Editing a nanobody against a NifU N-terminal domain protein

The target was the NIF system FeS cluster assembly NifU N-terminal domain-containing protein from Pseudomonadota: MFSMGYSLEVQQRFHSPQRVGEFAAGTPGLVTGEAEDRTLNVWVRVQVQVVGTVIRSVRYRVFGCPHMLAAAGWVAEALQGRESHTMRELDVHEMREILDAPVEKLGKLLVLEDALQACWQAHFVSAQAQKGS

The starting nanobody, numbered sequentially along the chain, was: QVQLVESGGGLVQPGGSLRLSCAASGSGYYFALMGWYRQAPGEQRESVASMDDEGYTFYADSVKGRFTISRDNAKNTVALQMNSLKPEDTAVYYCHALAFRDLERYDYWGQGTQVTVSS

Predicted starting complex, target first:
């Protein structure tokens, strides 16, 4: 008999999730990233509020297994208060290490990374438009 | 719109075995996680064992090696085989499901089934 137990990090985050939800429409400085993979049973949306170059607040919603719920929660926590470029720097290997997630979950974690890259792309485009205006 | 129905509780002597079963009713739900919690009198409810739809499991340290969780995803049932039972396993056992419908998360709980380990 073998067990594929969840790490303490995963357990705490999926049992007591923080920062779940969305921002009100029209919130200043808001960027949204969304990604899904139906074959992996995962959908994720991350919303990041950026003030200047600093991430003020993060909200997310997730459809998926406990590892995905925990990963999104960890990402939301890790981004808060950080420089906006952190959105492009969090990758699947960091997520897997922090969560002690099995390699079989890597594909699901890549969906979350895609959502973060979408947030970064939206932020970068918005920041360049403000410089040119 | 989901009901969880537990069965299999009862009174057993120390060292004995019981098997709990839980069936989830409801259509259009994806059950990402099913499992068991327990609560003894005067204690907080604690997670005992759980299994996601891909077979990944969690066990509380106090039950590892004695309890085995299993799922039948086609029937949305989860079972807990409890061996080598001890008096400290006495509690009400609750089935739990983490479910999704239309991308919304729902947590469902059963009514509980009593397990008493006593000589």
């Amino acid at each position: 008999m073998f067990s594929m137990g969840y790490s303490l990090e995963v357990q705490q985050r999926f049992h007591s999730p923080q920062r779940v939800g969305e921002f009100a429409a029209g919130t200043p400085g808001l960027v949204t990233g969304e990604a899904e993979d139906r074959t992996l049973n995962v959908w994720v949306r991350v919303q990041v509020q950026v003030v200047g170059t600093v991430i003020r607040s993060v909200r997310y919603r997730v459809f998926g297994c406990p590892h995905m719920l925990a990963a999104a929660g960890w990402v939301a926590e890790a981004l808060q208060g950080r420089e906006s470029h952190t959105m492009r720097e969090l990758d699947v290997h960091e997520m897997r290490e922090i969560l002690d997630a099995p390699v079989e979950k890597l594909g699901k974690l890549l969906v979350l990374e895609d959502a973060l890259q979408a947030c970064w792309q939206a932020h970068f485009v918005s920041a360049q438009a403000q410089k040119g205006s | 719109q989901v009901q969880l129905v537990e069965s299999g509780g009862g009174l057993v002597q120390p060292g004995g075995s019981l098997r709990l079963s839980c069936a989830a009713s409801g259509s259009g739900y994806y059950f990402a996680l099913m499992g068991w919690y327990r609560q003894a009198p005067g204690e907080q409810r604690e997670s005992v064992a759980s299994m996601d739809d891909e077979g990944y499991t969690f066990y509380a340290d106090s039950v590892k090696g004695r309890f085995t969780i299993s799922r039948d995803n086609a029937k949305n049932t989860v079972a807990l085989q409890m061996n080598s039972l001890k008096p400290e396993d006495t509690a009400v056992y609750y089935c739990h499901a983490l479910a999704f419908r239309d991308l919304e998360r729902y947590d469902y709980w059963g009514q509980g089934t009593q397990v008493t380990v006593s000589s």

All structures and binding effects here were predicted by computation, and none was measured experimentally.

1. F100Y added a hydroxyl to the binder's CDR3 residue Phe100, which rested against target Phe63 and Gly64. The variant scored below the starting design, which remained the reference (the best design so far). Tyr100 still met Phe63 and hydrogen-bonded to the Gly64 backbone, but that bond may not have repaid the cost of taking a polar group out of water.

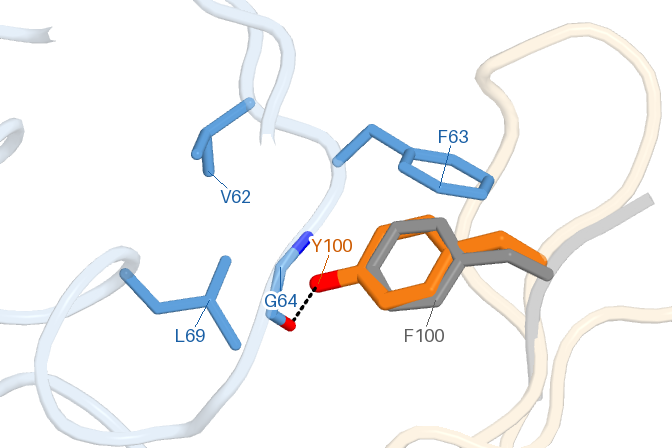
F100Y near target Phe63 and Gly64, with the old side chain in gray, the new one in orange and target residues in blue. The close-ups each come from a single predicted structure, whose polar contacts are dashed; the text goes by what most predictions agree on, which may be fewer bonds.

2. F100N replaced the same ring, lying on target Phe63 and Gly64, with a small amide. This was predicted to weaken binding greatly and was dropped. No reliable bound arrangement emerged, so the importance of a large nonpolar surface here could only be inferred.

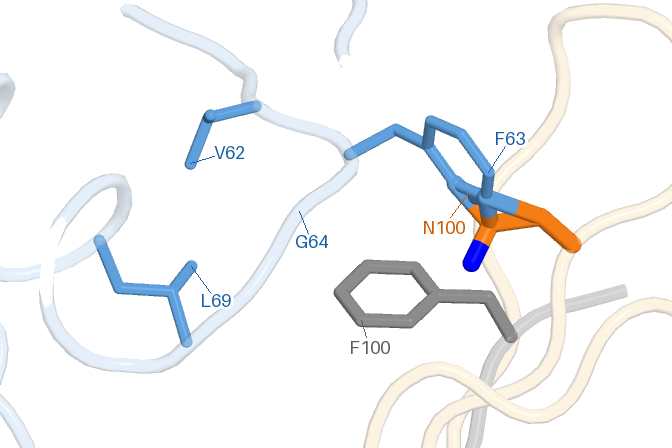
F100N beside target Val62, Phe63, Gly64 and Leu69.

3. F100H offered target Phe63 and Gly64 a smaller, more polar ring than Phe100. It was expected to hurt, so phenylalanine stayed. Like tyrosine, histidine touched Phe63 and bonded to the Gly64 backbone. The likely lesson was that this spot valued a nonpolar ring over a hydrogen bond.

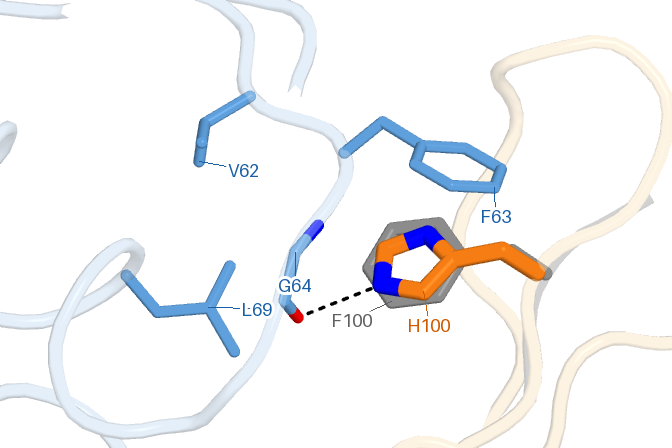
F100H with target Phe63, Gly64 and Leu69.

4. L103R changed CDR3 Leu103, which sat on target Trp43 and Phe63. The edit was predicted to strengthen binding, and this design became the reference. Arg103 kept that packing and added salt bridges to target Glu34 and Glu36. Arginine probably suited these strands because its long stem could cover the aromatic rings while its charged tip reached the neighboring acids.

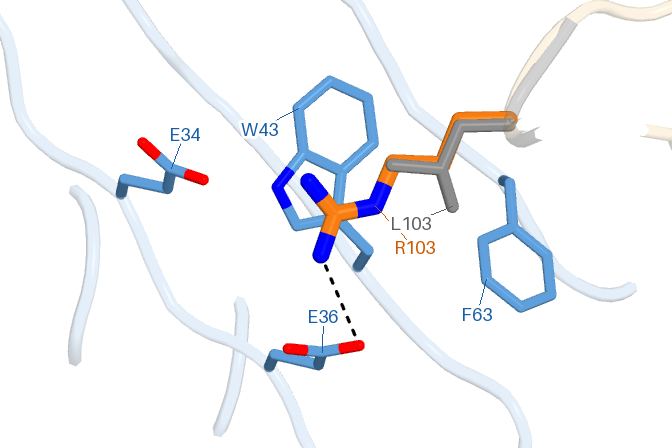
L103R among target Glu34, Glu36, Trp43 and Phe63.

5. F100Y was applied to the new reference, where Phe100 contacted target Phe63 and Leu69. It was expected to reduce affinity and was not kept. Tyr100 again bonded to the Gly64 backbone, but it left Leu69, and binder Arg103 came off Phe63. The hydroxyl seemed to disturb the surrounding nonpolar packing.

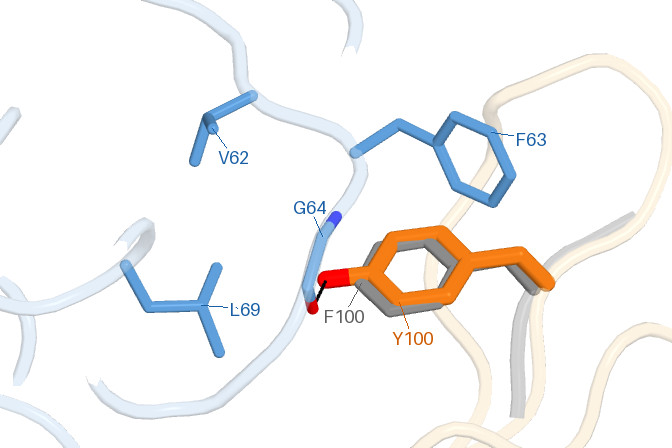
F100Y in the Arg103 design, near target Phe63, Gly64 and Leu69.

6. E54K reversed the charge of CDR2 Glu54, which formed salt bridges with target Lys105 and Lys108. The result scored below the reference and was set aside. Lys54 found no lasting partner on the target, as would be expected of a positive side chain facing other lysines.

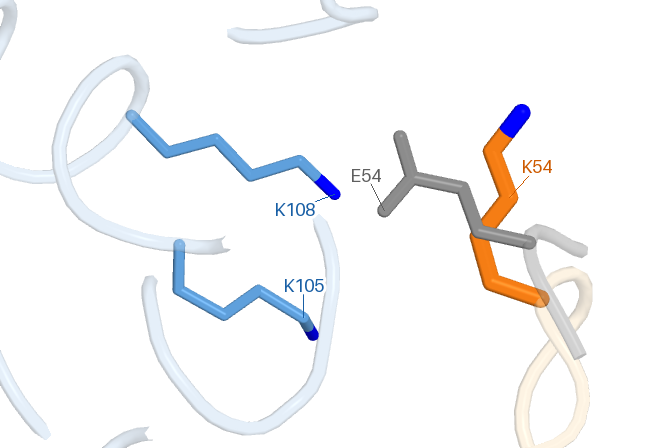
E54K opposite target Lys105 and Lys108.

7. R103I put a branched hydrocarbon in place of Arg103, which paired with target Glu34 and Glu36 and lay across Trp43 and Phe63. Binding was predicted to weaken, so arginine remained. Ile103 touched only Trp43, and binder Phe100 lost contact with target Leu69. Isoleucine apparently lacked both the reach and the charge this site favored.

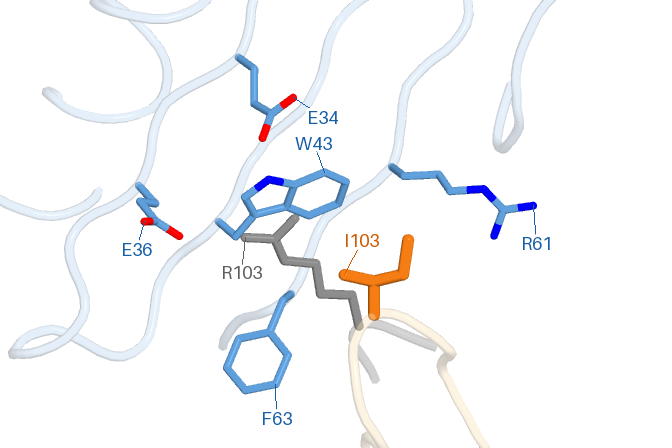
R103I with target Glu34, Glu36, Trp43 and Phe63.

8. Y30R altered CDR1 Tyr30, whose ring leaned on target Asn41 and Phe63. The variant scored far below the reference and was discarded. Arg30 still touched those residues, reached Gly64 and bonded to the Asn41 backbone, while binder Glu104 lost its salt bridge to target Arg61. That loss and the missing ring may have contributed, but the contacts did not explain so large a drop.

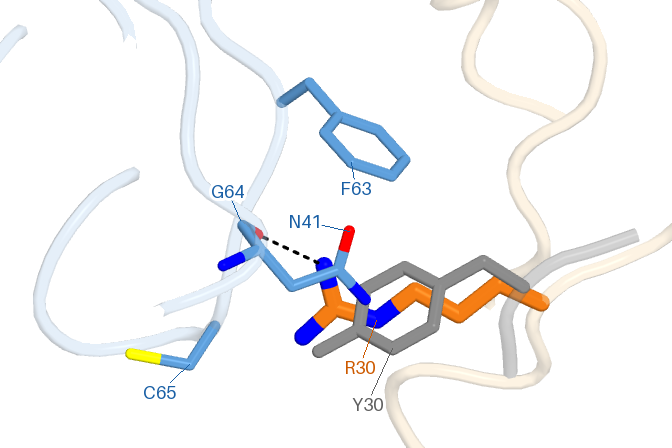
Y30R next to target Asn41, Phe63 and Gly64.

9. R103F introduced an aromatic ring where Arg103 engaged target Glu34, Glu36, Trp43 and Phe63. The edit was expected to hurt and was not carried forward. Phe103 preserved the packing on Trp43 and Phe63 but could not form salt bridges. This suggested that much of arginine's advantage came from its charge.

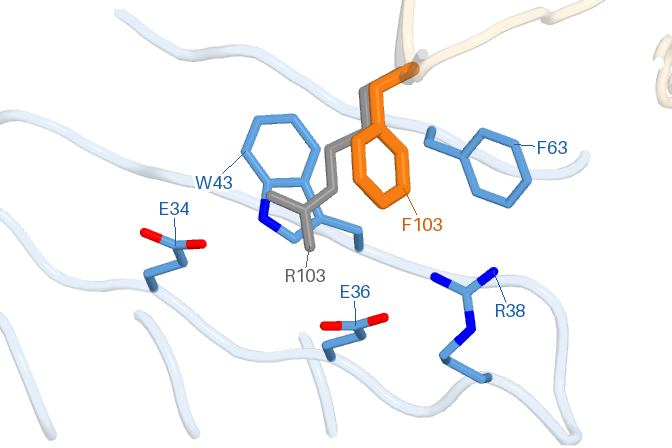
R103F alongside target Glu34, Glu36, Trp43 and Phe63.

10. E54D removed a methylene from Glu54, the binder's partner for target Lys105 and Lys108. It was expected to enhance affinity, and the reference now carried L103R+E54D. Asp54 held the same salt bridges, while nearby binder Phe58 traded target Gln11 for Ser3. A shorter acid may lose less freedom on binding, though the contacts gave no clear reason for the gain.

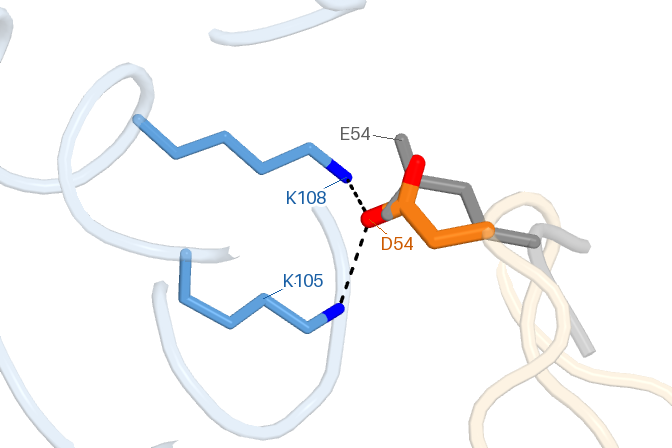
E54D facing target Lys105 and Lys108.

11. Y56G removed the side chain of CDR2 Tyr56, which nestled against target Gly5, Tyr6, His67 and Pro102 and bonded to the Gly5 backbone. This design scored below the reference, so tyrosine was retained. Gly56 only grazed Tyr6. Binder Asp52 gained a hydrogen bond to Tyr6, but that was probably a poor substitute for a ring spanning several segments of the target.

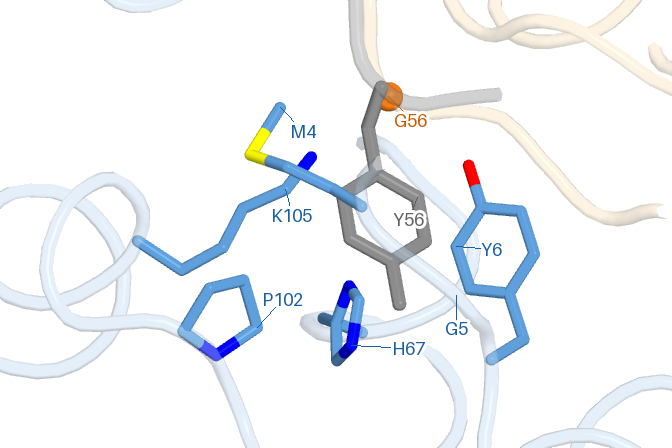
Y56G surrounded by target Gly5, Tyr6, His67 and Pro102.

12. R103E flipped the charge of Arg103, which in this reference paired with target Glu34 and Glu36 and rested on Trp43. Affinity was expected to fall, and the reference stood. Glu103 kept only the Trp43 contact. With isoleucine and phenylalanine also trailing arginine, the missing positive charge was the likeliest shared cause, perhaps joined here by repulsion between acids.

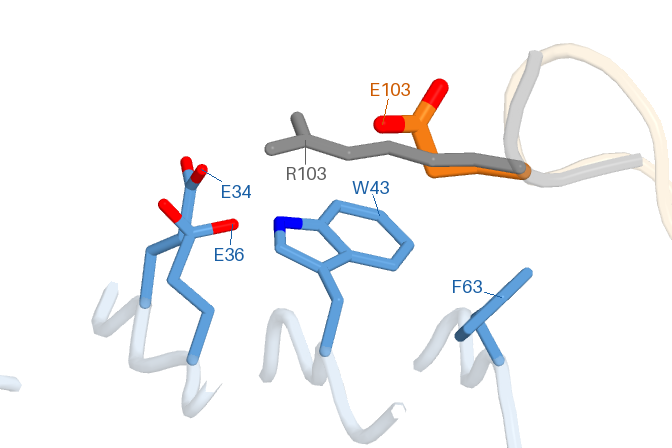
R103E near target Glu34, Glu36 and Trp43.

13. D52R placed a long basic side chain at CDR2 Asp52, which formed a salt bridge with target Lys105. It was predicted to weaken binding severely and was abandoned. The variant could not be placed on the target with confidence. Charge repulsion and added bulk were both plausible causes, and this edit could not separate them.

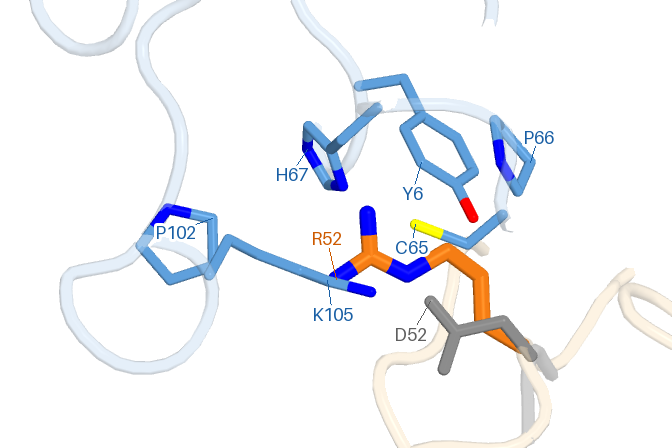
D52R laid onto the earlier design's pose, with target Tyr6, Pro66, His67 and Lys105.

14. F58L exchanged the ring of CDR2 Phe58, which touched target Ser3 and Tyr6, for an aliphatic side chain. The variant scored about level with the reference, which kept its phenylalanine. Leu58 settled against Gly5 and Tyr6, suggesting that nonpolar bulk was enough beside the target's N-terminal loop.

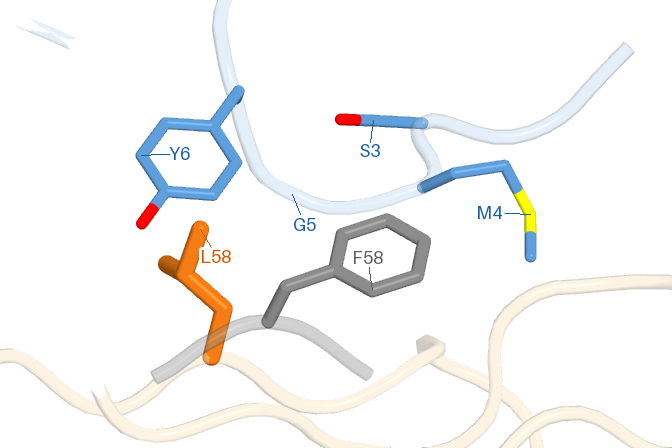
F58L by target Ser3, Gly5 and Tyr6.

15. R105Y changed the binder's CDR3 residue Arg105, which bonded to the backbone of target Phe14 and contacted Leu69. A large reduction in affinity was expected, and the edit was left out. No dependable complex was obtained to show why. Possibly a rigid ring could not reproduce the way arginine's flexible chain reached the backbone while lying against Leu69.

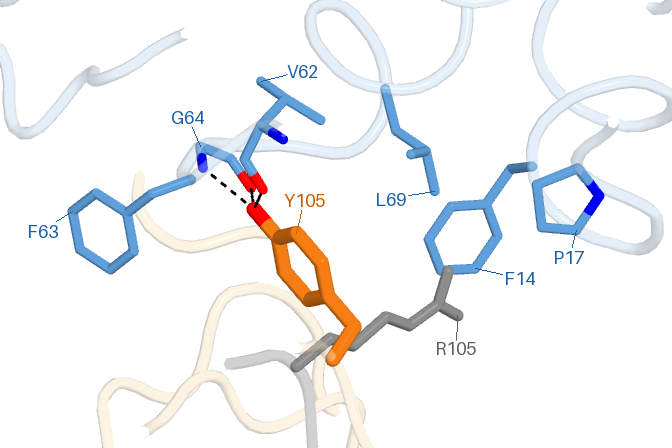
R105Y near target Phe14, Pro17 and Leu69.

16. A32Y enlarged CDR1 Ala32, which only brushed target Gly64 and Cys65. The edit was predicted to strengthen binding and joined the reference. Tyr32 fitted against target Phe63, Gly64 and Cys65 and hydrogen-bonded to Lys108 and the Asn41 backbone. Binder Tyr30 and Asp53 also gained bonds to Asn41, and framework Tyr37 to target His15, although Asp54 let go of target Lys105 and Phe100 of Leu69. Tyrosine probably filled unused space while finding partners for its hydroxyl.

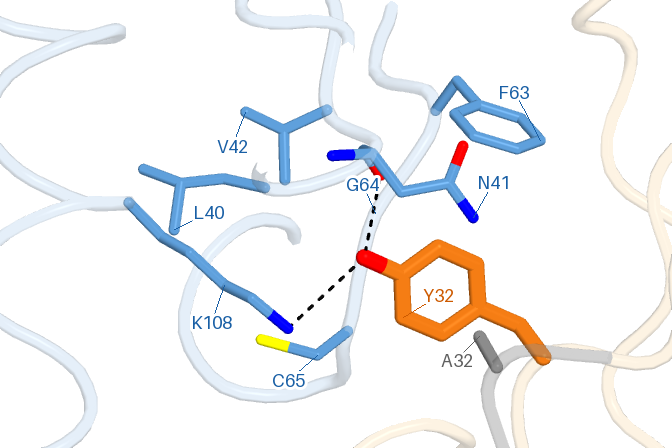
A32Y among target Asn41, Phe63, Gly64, Cys65 and Lys108.

The best design overall carried A32Y+E54D+L103R. It scored far above the start, with a confidently modelled interface, and its sequence was: QVQLVESGGGLVQPGGSLRLSCAASGSGYYFYLMGWYRQAPGEQRESVASMDDDGYTFYADSVKGRFTISRDNAKNTVALQMNSLKPEDTAVYYCHALAFRDRERYDYWGQGTQVTVSS

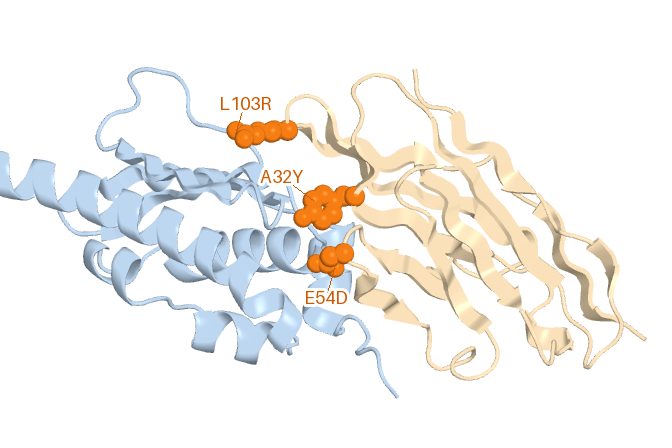
The final complex, with the target in pale blue, the binder in pale orange and side chains that differ from the start as orange spheres.

Taken together, the predictions favored surrounding the target's Phe63 with aromatic binder residues. Binder position 100 did best as nonpolar phenylalanine, position 30 preferred tyrosine to arginine, and position 32 gained from a tyrosine with polar partners in reach.

They also favored matching the target's charged patches. Position 103 wanted arginine to cover target Trp43 and pair with the adjacent glutamates, while binder positions 52 and 54 wanted acids facing target Lys105 and Lys108, with aspartate preferred at 54. Binder Tyr56 and Arg105, each combining packing with a backbone hydrogen bond, were worth preserving, whereas position 58 accepted phenylalanine or leucine. Binder Tyr37 and Glu104 contacted target His15 and Arg61 but were never varied.

The changes the predictions disfavored were polar replacements at binder position 100, positive charges at 30, 52 or 54, neutral or acidic residues at 103, glycine at 56 and tyrosine at 105. An added hydrogen bond was not enough by itself: the design was predicted to improve when new polar contacts came with packing that was kept or extended.